# Fitting a minibinder to a diatom ribose-5-phosphate isomerase

Charged side chains are comfortable in water, and a binder that covers them must offer something in return. That is the problem at this site on ribose-5-phosphate isomerase from Bacillariophyta, where acids and lysines surround a modest nonpolar patch.

The target: MIKILLGCDGFGEDLKNAIKTYLLSHNNKQYEVIDYGCCEYYKASATVATELKKLLERNETAFGMLFCGTGMGVSIIANKFEGISAATCENERAVRCARAISDANILCLGGKFTSSEDGIKMADAFLEQEFVQPPKSSEVSTPEWWSEDVENFLKTSKEGIAQVLAAQK

The 73-residue starting binder: SKLTPEDAEEFIQQAERFLREVERAGTPDEVEEFRRYVEELRRARGNPEAFAEAFRAYVKASDEYRRRRRRAQ

Modelled complex:
């Protein structure tokens, strides 16, 4: 069972509802969709980030998706929460790289820039792509620079990131 | 999990807001098209599977409408 937490502001509401309908129609993939509704972008972002953090601390498989006008405000706010890696993406390649390289746990999309059709493809890619796995699909080729050396670096990079962040406190 | 009655009402309101946008800027045929989508959503209220199908049809049409408007600019 994969928990998917949704939130948006008014500019992202249509895109959120299109993706929510898609995810619920594919319930045979064992999605549990939790929709926190529509409010100011910073409140929606904080709610999803807070609730996702609780789930991750319990070792649950969970992701967030946030929607505003450009996708930028929601990611900026969400990234202020410890344990959250939110990525604003404009296409499937960016989404797959956000998962494969950065282990993003919140997808952020802009309702002003992303059609519902593209947003659905990007949400599906976000949930399919795994960390350290080559970012590819039938429509996205593996980057030329992707190698076993890159994979090995990514496997150990989380420790280095944690050390840098701990030093800032 | 499934679309709830509350989801259905929210999605109908979304489609009704979009219809008002089409009424201001669209052609008579486009207005009639989106009136039909809203009616079909209302009819599917109470049947989550039929509602999801109707909403997907509405979403596809609204994407196409917006795409046409951008080309006309």
């Amino acid at each position: 069972m994969i928990k998917i937490l949704l939130g948006c502001d008014g500019f992202g509401e249509d895109l959120k509802n299109a993706i929510k309908t898609y995810l619920l129609s594919h319930n045979n993939k064992q999605y549990e969709v939790i929709d926190y509704g529509c409010c100011e972008y910073y409140k929606a972002s904080a709610t999803v980030a807070t609730e996702l953090k609780k789930l991750l601390e319990r070792n649950e498989t969970a992701f967030g998706m946030l929607f505003c006008g450009t996708g930028m405000g929601v990611s900026i706010i969400a990234n202020k929460f410890e344990g959250i890696s939110a990525a604003t993406c404009e296409n499937e390649r960016a989404v797959r790289c956000a998962r494969a390289i950065s282990d993003a746990n919140i997808l952020c999309l802009g309702g002003k820039f992303t059609s519902s059709e593209d947003g659905i493809k990007m949400a599906d890619a976000f949930l399919e792509q795994e960390f350290v796995q080559p970012p590819k699909s039938s429509e996205v080729s593996t980057p030329e620079w992707w190698s076993e050396d890159v994979e090995n670096f990514l496997k150990t990079s989380k420790e280095g990131i944690a050390q840098v962040l701990a030093a800032q406190k | 999990s499934k679309l709830t009655p509350e989801d259905a009402e929210e999605f109908i309101q979304q489609a009704e807001r979009f219809l008002r946008e089409v009424e201001r800027a669209g052609t008579p045929d486009e207005v009639e098209e989106f009136r039909r989508y809203v009616e079909e959503l209302r009819r599917a209220r109470g049947n989550p599977e039929a509602f999801a199908e109707a909403f997907r049809a509405y979403v596809k049409a609204s994407d196409e409408y917006r795409r046409r408007r951008r080309r006309a600019q």

Every structure and outcome here is computed by modelling the complex, and none is measured. Each step makes several swaps in the working design, the best so far, so no swap is tested alone.

## E10Q, E32A and A72L

Binder Glu10 pairs with target Lys16 and hydrogen-bonds to Asn17, but lies near the acidic Glu13 and Asp35. Binder Glu32 and Ala72 make no lasting contact. Does the variant bind more tightly or more loosely?

More tightly, the model predicts, and it becomes the working design. Gln10 hydrogen-bonds to target Glu13, so relief from repulsion may outweigh the lost salt bridge.

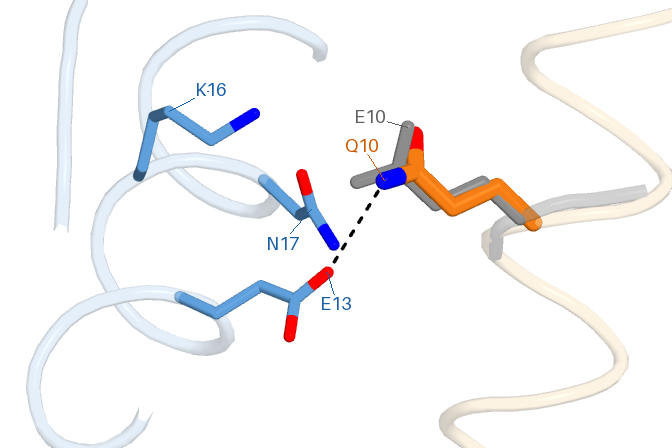
E10Q beside target Glu13, Lys16 and Asn17, with the old side chain gray, the new one orange and target residues blue. Each close-up shows one of several predicted models, with close polar atoms joined by dashes; the description keeps to bonds found in a majority of the models.

## Q14S and D63S

Binder Gln14 rests on target Asp14 and hydrogen-bonds to Asn17. Binder Asp63 bonds to the backbone of target Ser116 and Glu117. Do two serines make a weaker or stronger partner?

Far weaker, by prediction, and no reliable pose emerges. Serine may be too short to preserve either set of bonds.

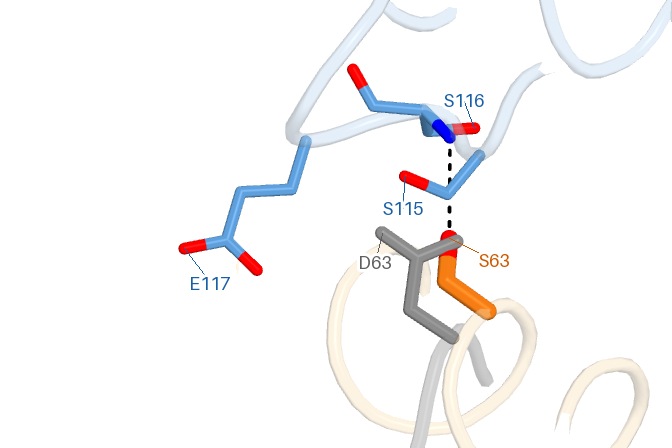
D63S with target Ser115, Ser116 and Glu117.

## V31A and A52G

Binder Val31 is off the interface, while Ala52 grazes target Thr21 and Ser25. Is trimming them tolerated?

Yes, predicted affinity even improves, and both swaps stay. The pose shifts, and binder Ser1 and Leu3 gain backbone hydrogen bonds to target Tyr31 and Leu24, although Gln10 loses its bond. Removing a methyl at 52 may let the binder settle differently.

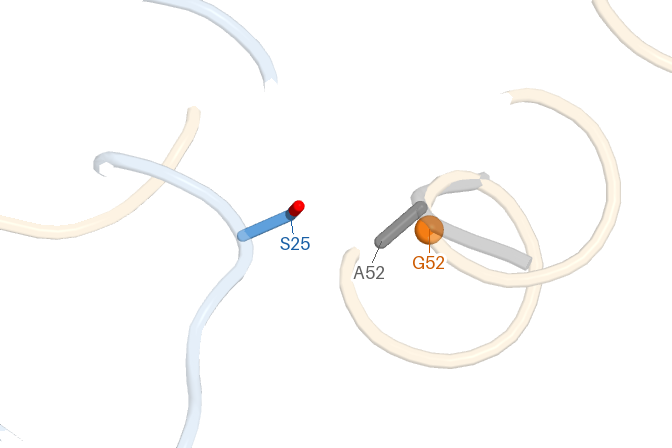
A52G near target Ser25, with the old binder laid onto the new pose.

## K2E and P5E

Binder Lys2 brushes target Leu24, and Pro5 has no steady partner. Does binding go up, go down or stay flat?

Up, in the model, so both carry forward. Glu2 only skims target Leu24 and Asn28, and Glu5 stays clear. The contacts don't explain the gain.

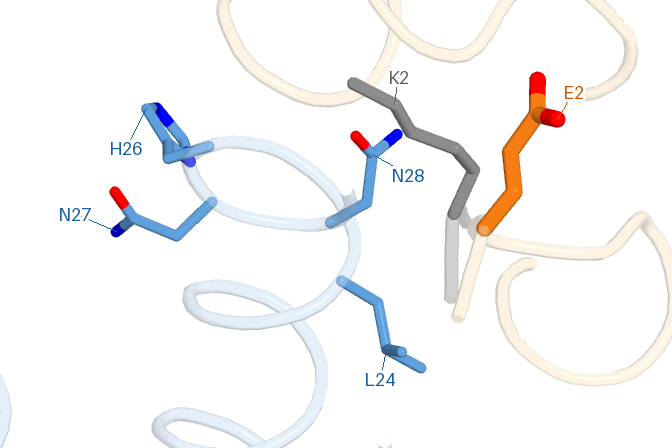
K2E with target Leu24, His26, Asn27 and Asn28.

## E2G and Q14K

Binder Glu2 has just those light contacts, whereas Gln14 hydrogen-bonds to target Asn17 and the backbone of Asp14. How do these swaps affect the favourability of binding?

The computed favourability drops sharply. Lys14 forms a salt bridge with target Asp14 but gives up glutamine's hydrogen bonds. Binder Ser1 also loses its bond to target Val33, and binder Asp7 its bridge to Lys20, perhaps because glycine loosens the N-terminus.

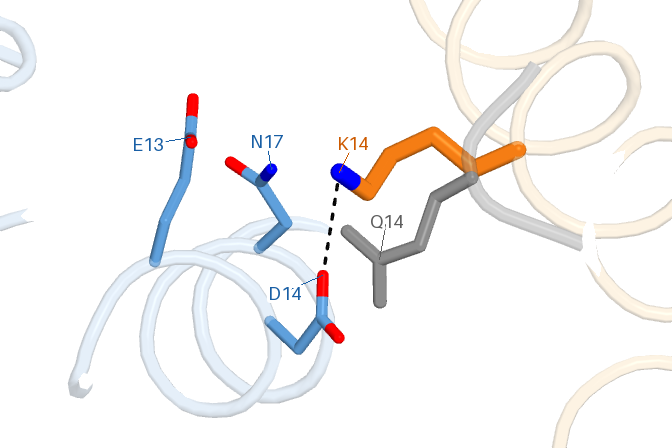
Q14K with target Glu13, Asp14 and Asn17.

## L3I and R56Q

Binder Leu3 lies against target Leu24 and shares a backbone hydrogen bond with it. Binder Arg56 leans on target His26. Do the swaps damage binding?

They do, badly, the model says. Ile3 still touches target Leu24 but loses the bond, and Gln56 trades His26 for Thr21. Isoleucine's branch next to the backbone may suit this loop poorly.

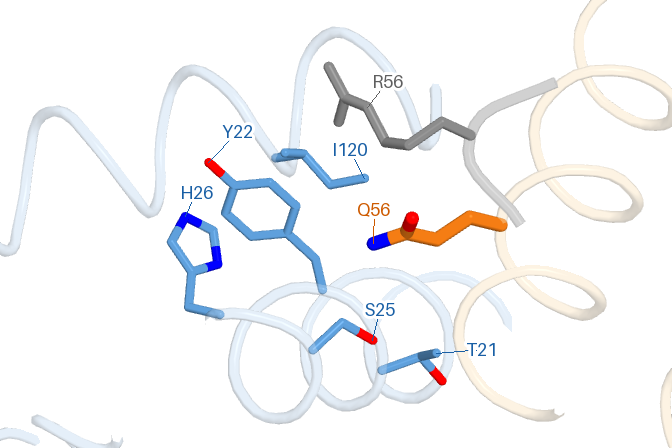
R56Q with target Thr21, Tyr22, Ser25, His26 and Ile120.

## E2K, G52I and R66G

All three binder residues touch the target lightly: Glu2 at Leu24 and Asn28, Gly52 at Ser25 and His26, and Arg66 at Asp14. Is the new grip tighter or looser?

Looser, as modelled. Lys2 and Gly66 have no steady partners, while Ile52 presses on target Thr21, Leu24 and Ser25. The pose shifts and binder Ser1 loses its backbone bond to target Tyr31, suggesting that bulk at 52 acts as a wedge.

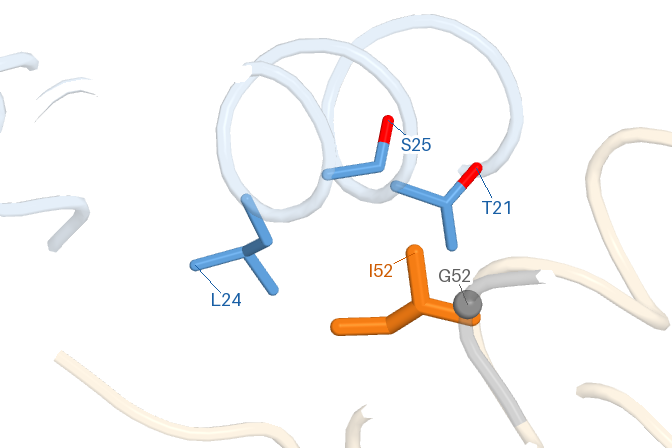
G52I against target Thr21, Leu24 and Ser25, with the old binder laid onto the new pose.

## R56D and R66V

Binder Arg56 still rests on target His26, and Arg66 grazes Asp14. Is the binder a weaker or stronger partner without them?

Stronger, the prediction suggests, and this is the new working design. Asp56 hydrogen-bonds to target His26, Val66 makes no steady contact, and binder Asp63 gains a bond to target Ser115. A short carboxylate plausibly suits the histidine ring.

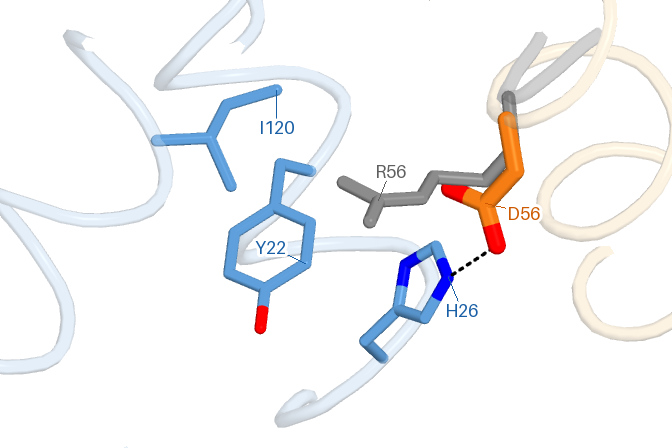
R56D with target Tyr22, His26 and Ile120.

## Q10M and D56E

Binder Gln10 now only brushes target Asn17 and Lys20, and Asp56 holds His26. Are these replacements tolerated?

No, predicted affinity falls. Met10 settles on target Asn17, and Glu56 keeps the His26 bond. Methionine may be a poor cover for a polar amide, or glutamate's extra flexibility may carry a cost.

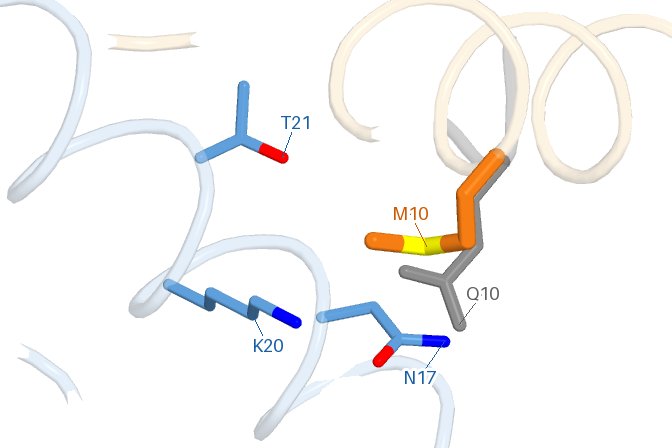
Q10M with target Asn17, Lys20 and Thr21.

## A25D and P48A

Binder Ala25 is away from the interface, and Pro48 just reaches target Ser25. Up, down or flat?

Modelled binding is about flat, so the working design stands. Asp25 finds no partner and Ala48 keeps the same faint contact.

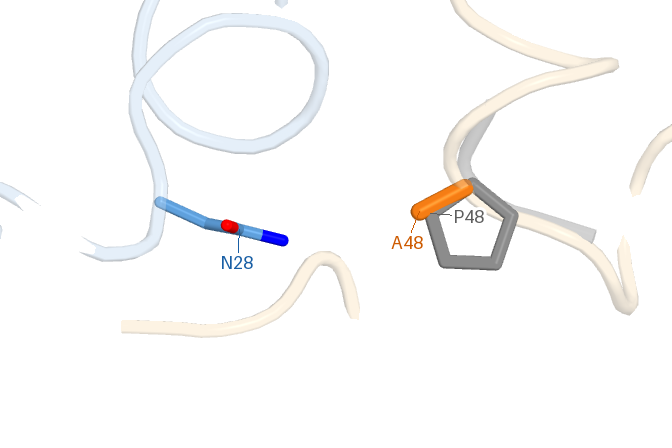
P48A near target Asn28.

## K60R and D63Y

Binder Lys60 grazes target Glu117. Binder Asp63 sits near that same acid, hydrogen-bonded to Ser115 and the backbone of Ser116 and Glu117. What happens to the favourability of binding?

It goes down in the calculation. Arg60 remains peripheral, and Tyr63 lies on target Ser115 and Glu117 without the hydrogen bonds. Aspartate's fit at this helix start seems worth the repulsion.

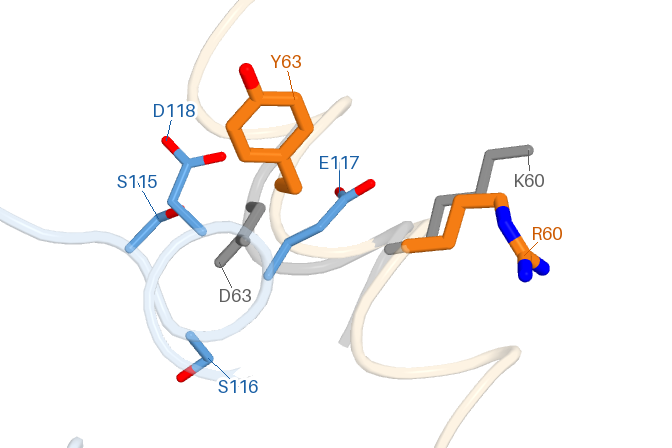
D63Y and K60R with target Ser115, Ser116, Glu117 and Asp118.

## F51L and F55L

Binder Phe51 sits on target Thr21, while Phe55 spans Ala18, Thr21, Tyr22 and Ile120. Do leucines harm binding?

They do: predicted binding suffers greatly, with no trustworthy pose. Leucine is nonpolar too, but probably cannot replace the broad face of one or both rings.

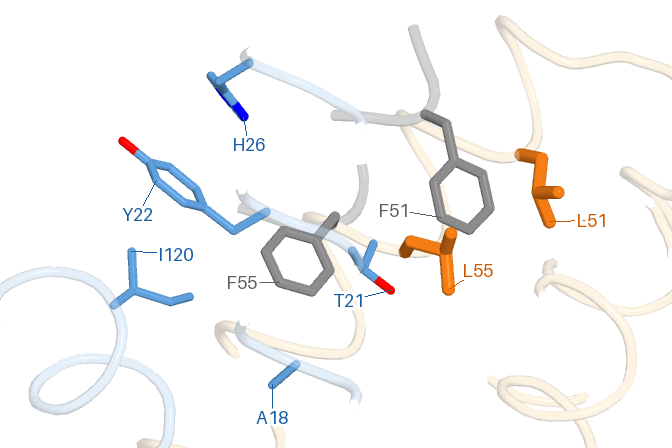
F55L and F51L with target Ala18, Thr21, Tyr22, His26 and Ile120.

## G46S and S62K

Neither binder Gly46 nor Ser62 contacts the target steadily. Does the variant hold on more tightly or more loosely?

Neither; it is expected to bind about as well, and is set aside. Ser46 stays clear, and Lys62 brushes target Asp14 without forming a salt bridge.

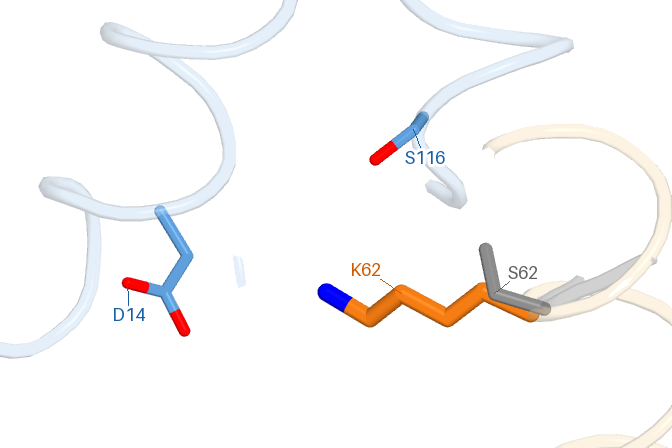
S62K with target Asp14 and Ser116.

## A57V and S62K

Binder Ala57, like Ser62, has no regular target contact. Does this pairing make a weaker or stronger partner?

Apparently neither, by prediction, so it is not kept. Both new side chains stay off the target, although binder Asp63 loses its bond to target Ser116.

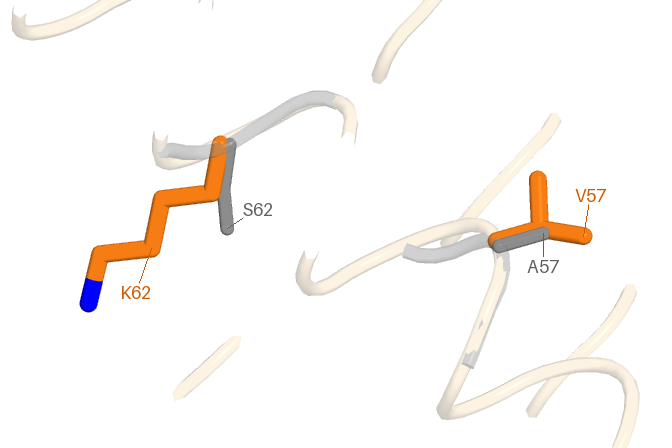
S62K and A57V, with no target residue close enough to draw.

## S1L, L3F and K60R

Binder Ser1 hydrogen-bonds to the backbone of target Asn28, Tyr31 and Val33. Binder Leu3 nestles against target Thr21 and Leu24, and Lys60 skims Glu117. Are larger residues tolerated?

No, the predicted loss of affinity is large. Phe3 adds target Ser25 and Arg60 leans on Glu117, but Leu1 makes none of serine's bonds, and binder Asp7 loses its bridge to target Lys20. The extra bulk may unseat the N-terminus.

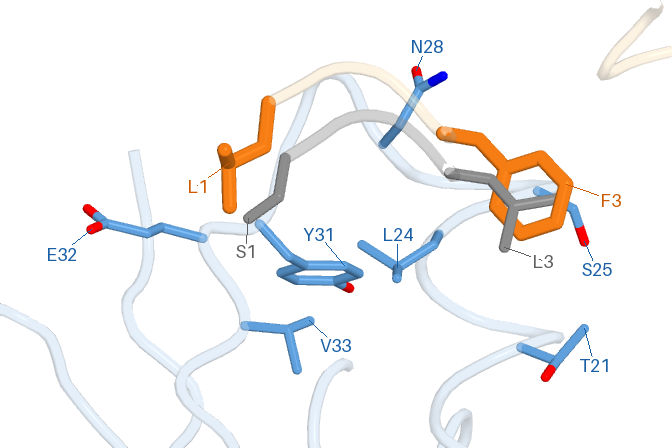
S1L and L3F with target Thr21, Leu24, Ser25, Asn28, Tyr31, Glu32 and Val33.

## What this target wants

The best design carries K2E, P5E, E10Q, V31A, E32A, A52G, R56D, R66V and A72L. It is predicted to bind far better than the start, with a confidently modelled interface.

Its sequence: SELTEEDAEQFIQQAERFLREVERAGTPDEAAEFRRYVEELRRARGNPEAFGEAFDAYVKASDEYVRRRRRLQ

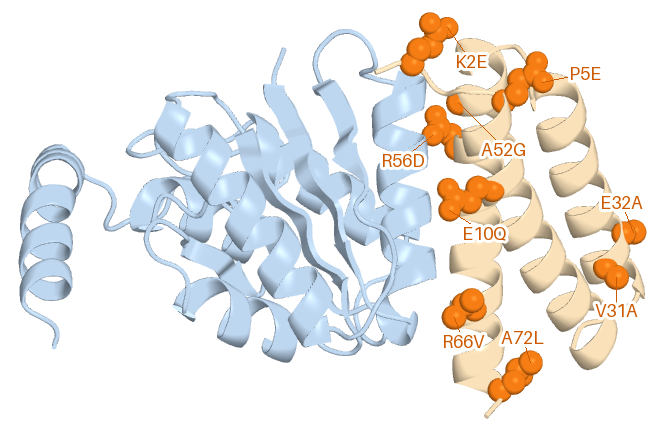
The final complex, with the target pale blue, the binder pale orange and changed side chains as orange spheres.

The predictions favor an aromatic centre, with binder Phe51 and Phe55 covering the patch around target Thr21 and Phe11 alongside. They also favor a snug N-terminus, where binder Ser1 bonds to the target backbone, Leu3 meets Leu24 and Asp7 pairs with Lys20.

Around the rim, they prefer polar groups of matching reach: binder Gln14 for target Asp14 and Asn17, binder Asp56 for His26, and binder Asp63 for Ser115 through Glu117. Binder position 52 seems best kept tiny, and position 10 neutral and polar.

Since swaps came in groups, these preferences are inferences. They argue against bulk at binder positions 1, 3 and 52, against shrinking the central rings, and against trading well-placed hydrogen bonds for extra packing or a new salt bridge.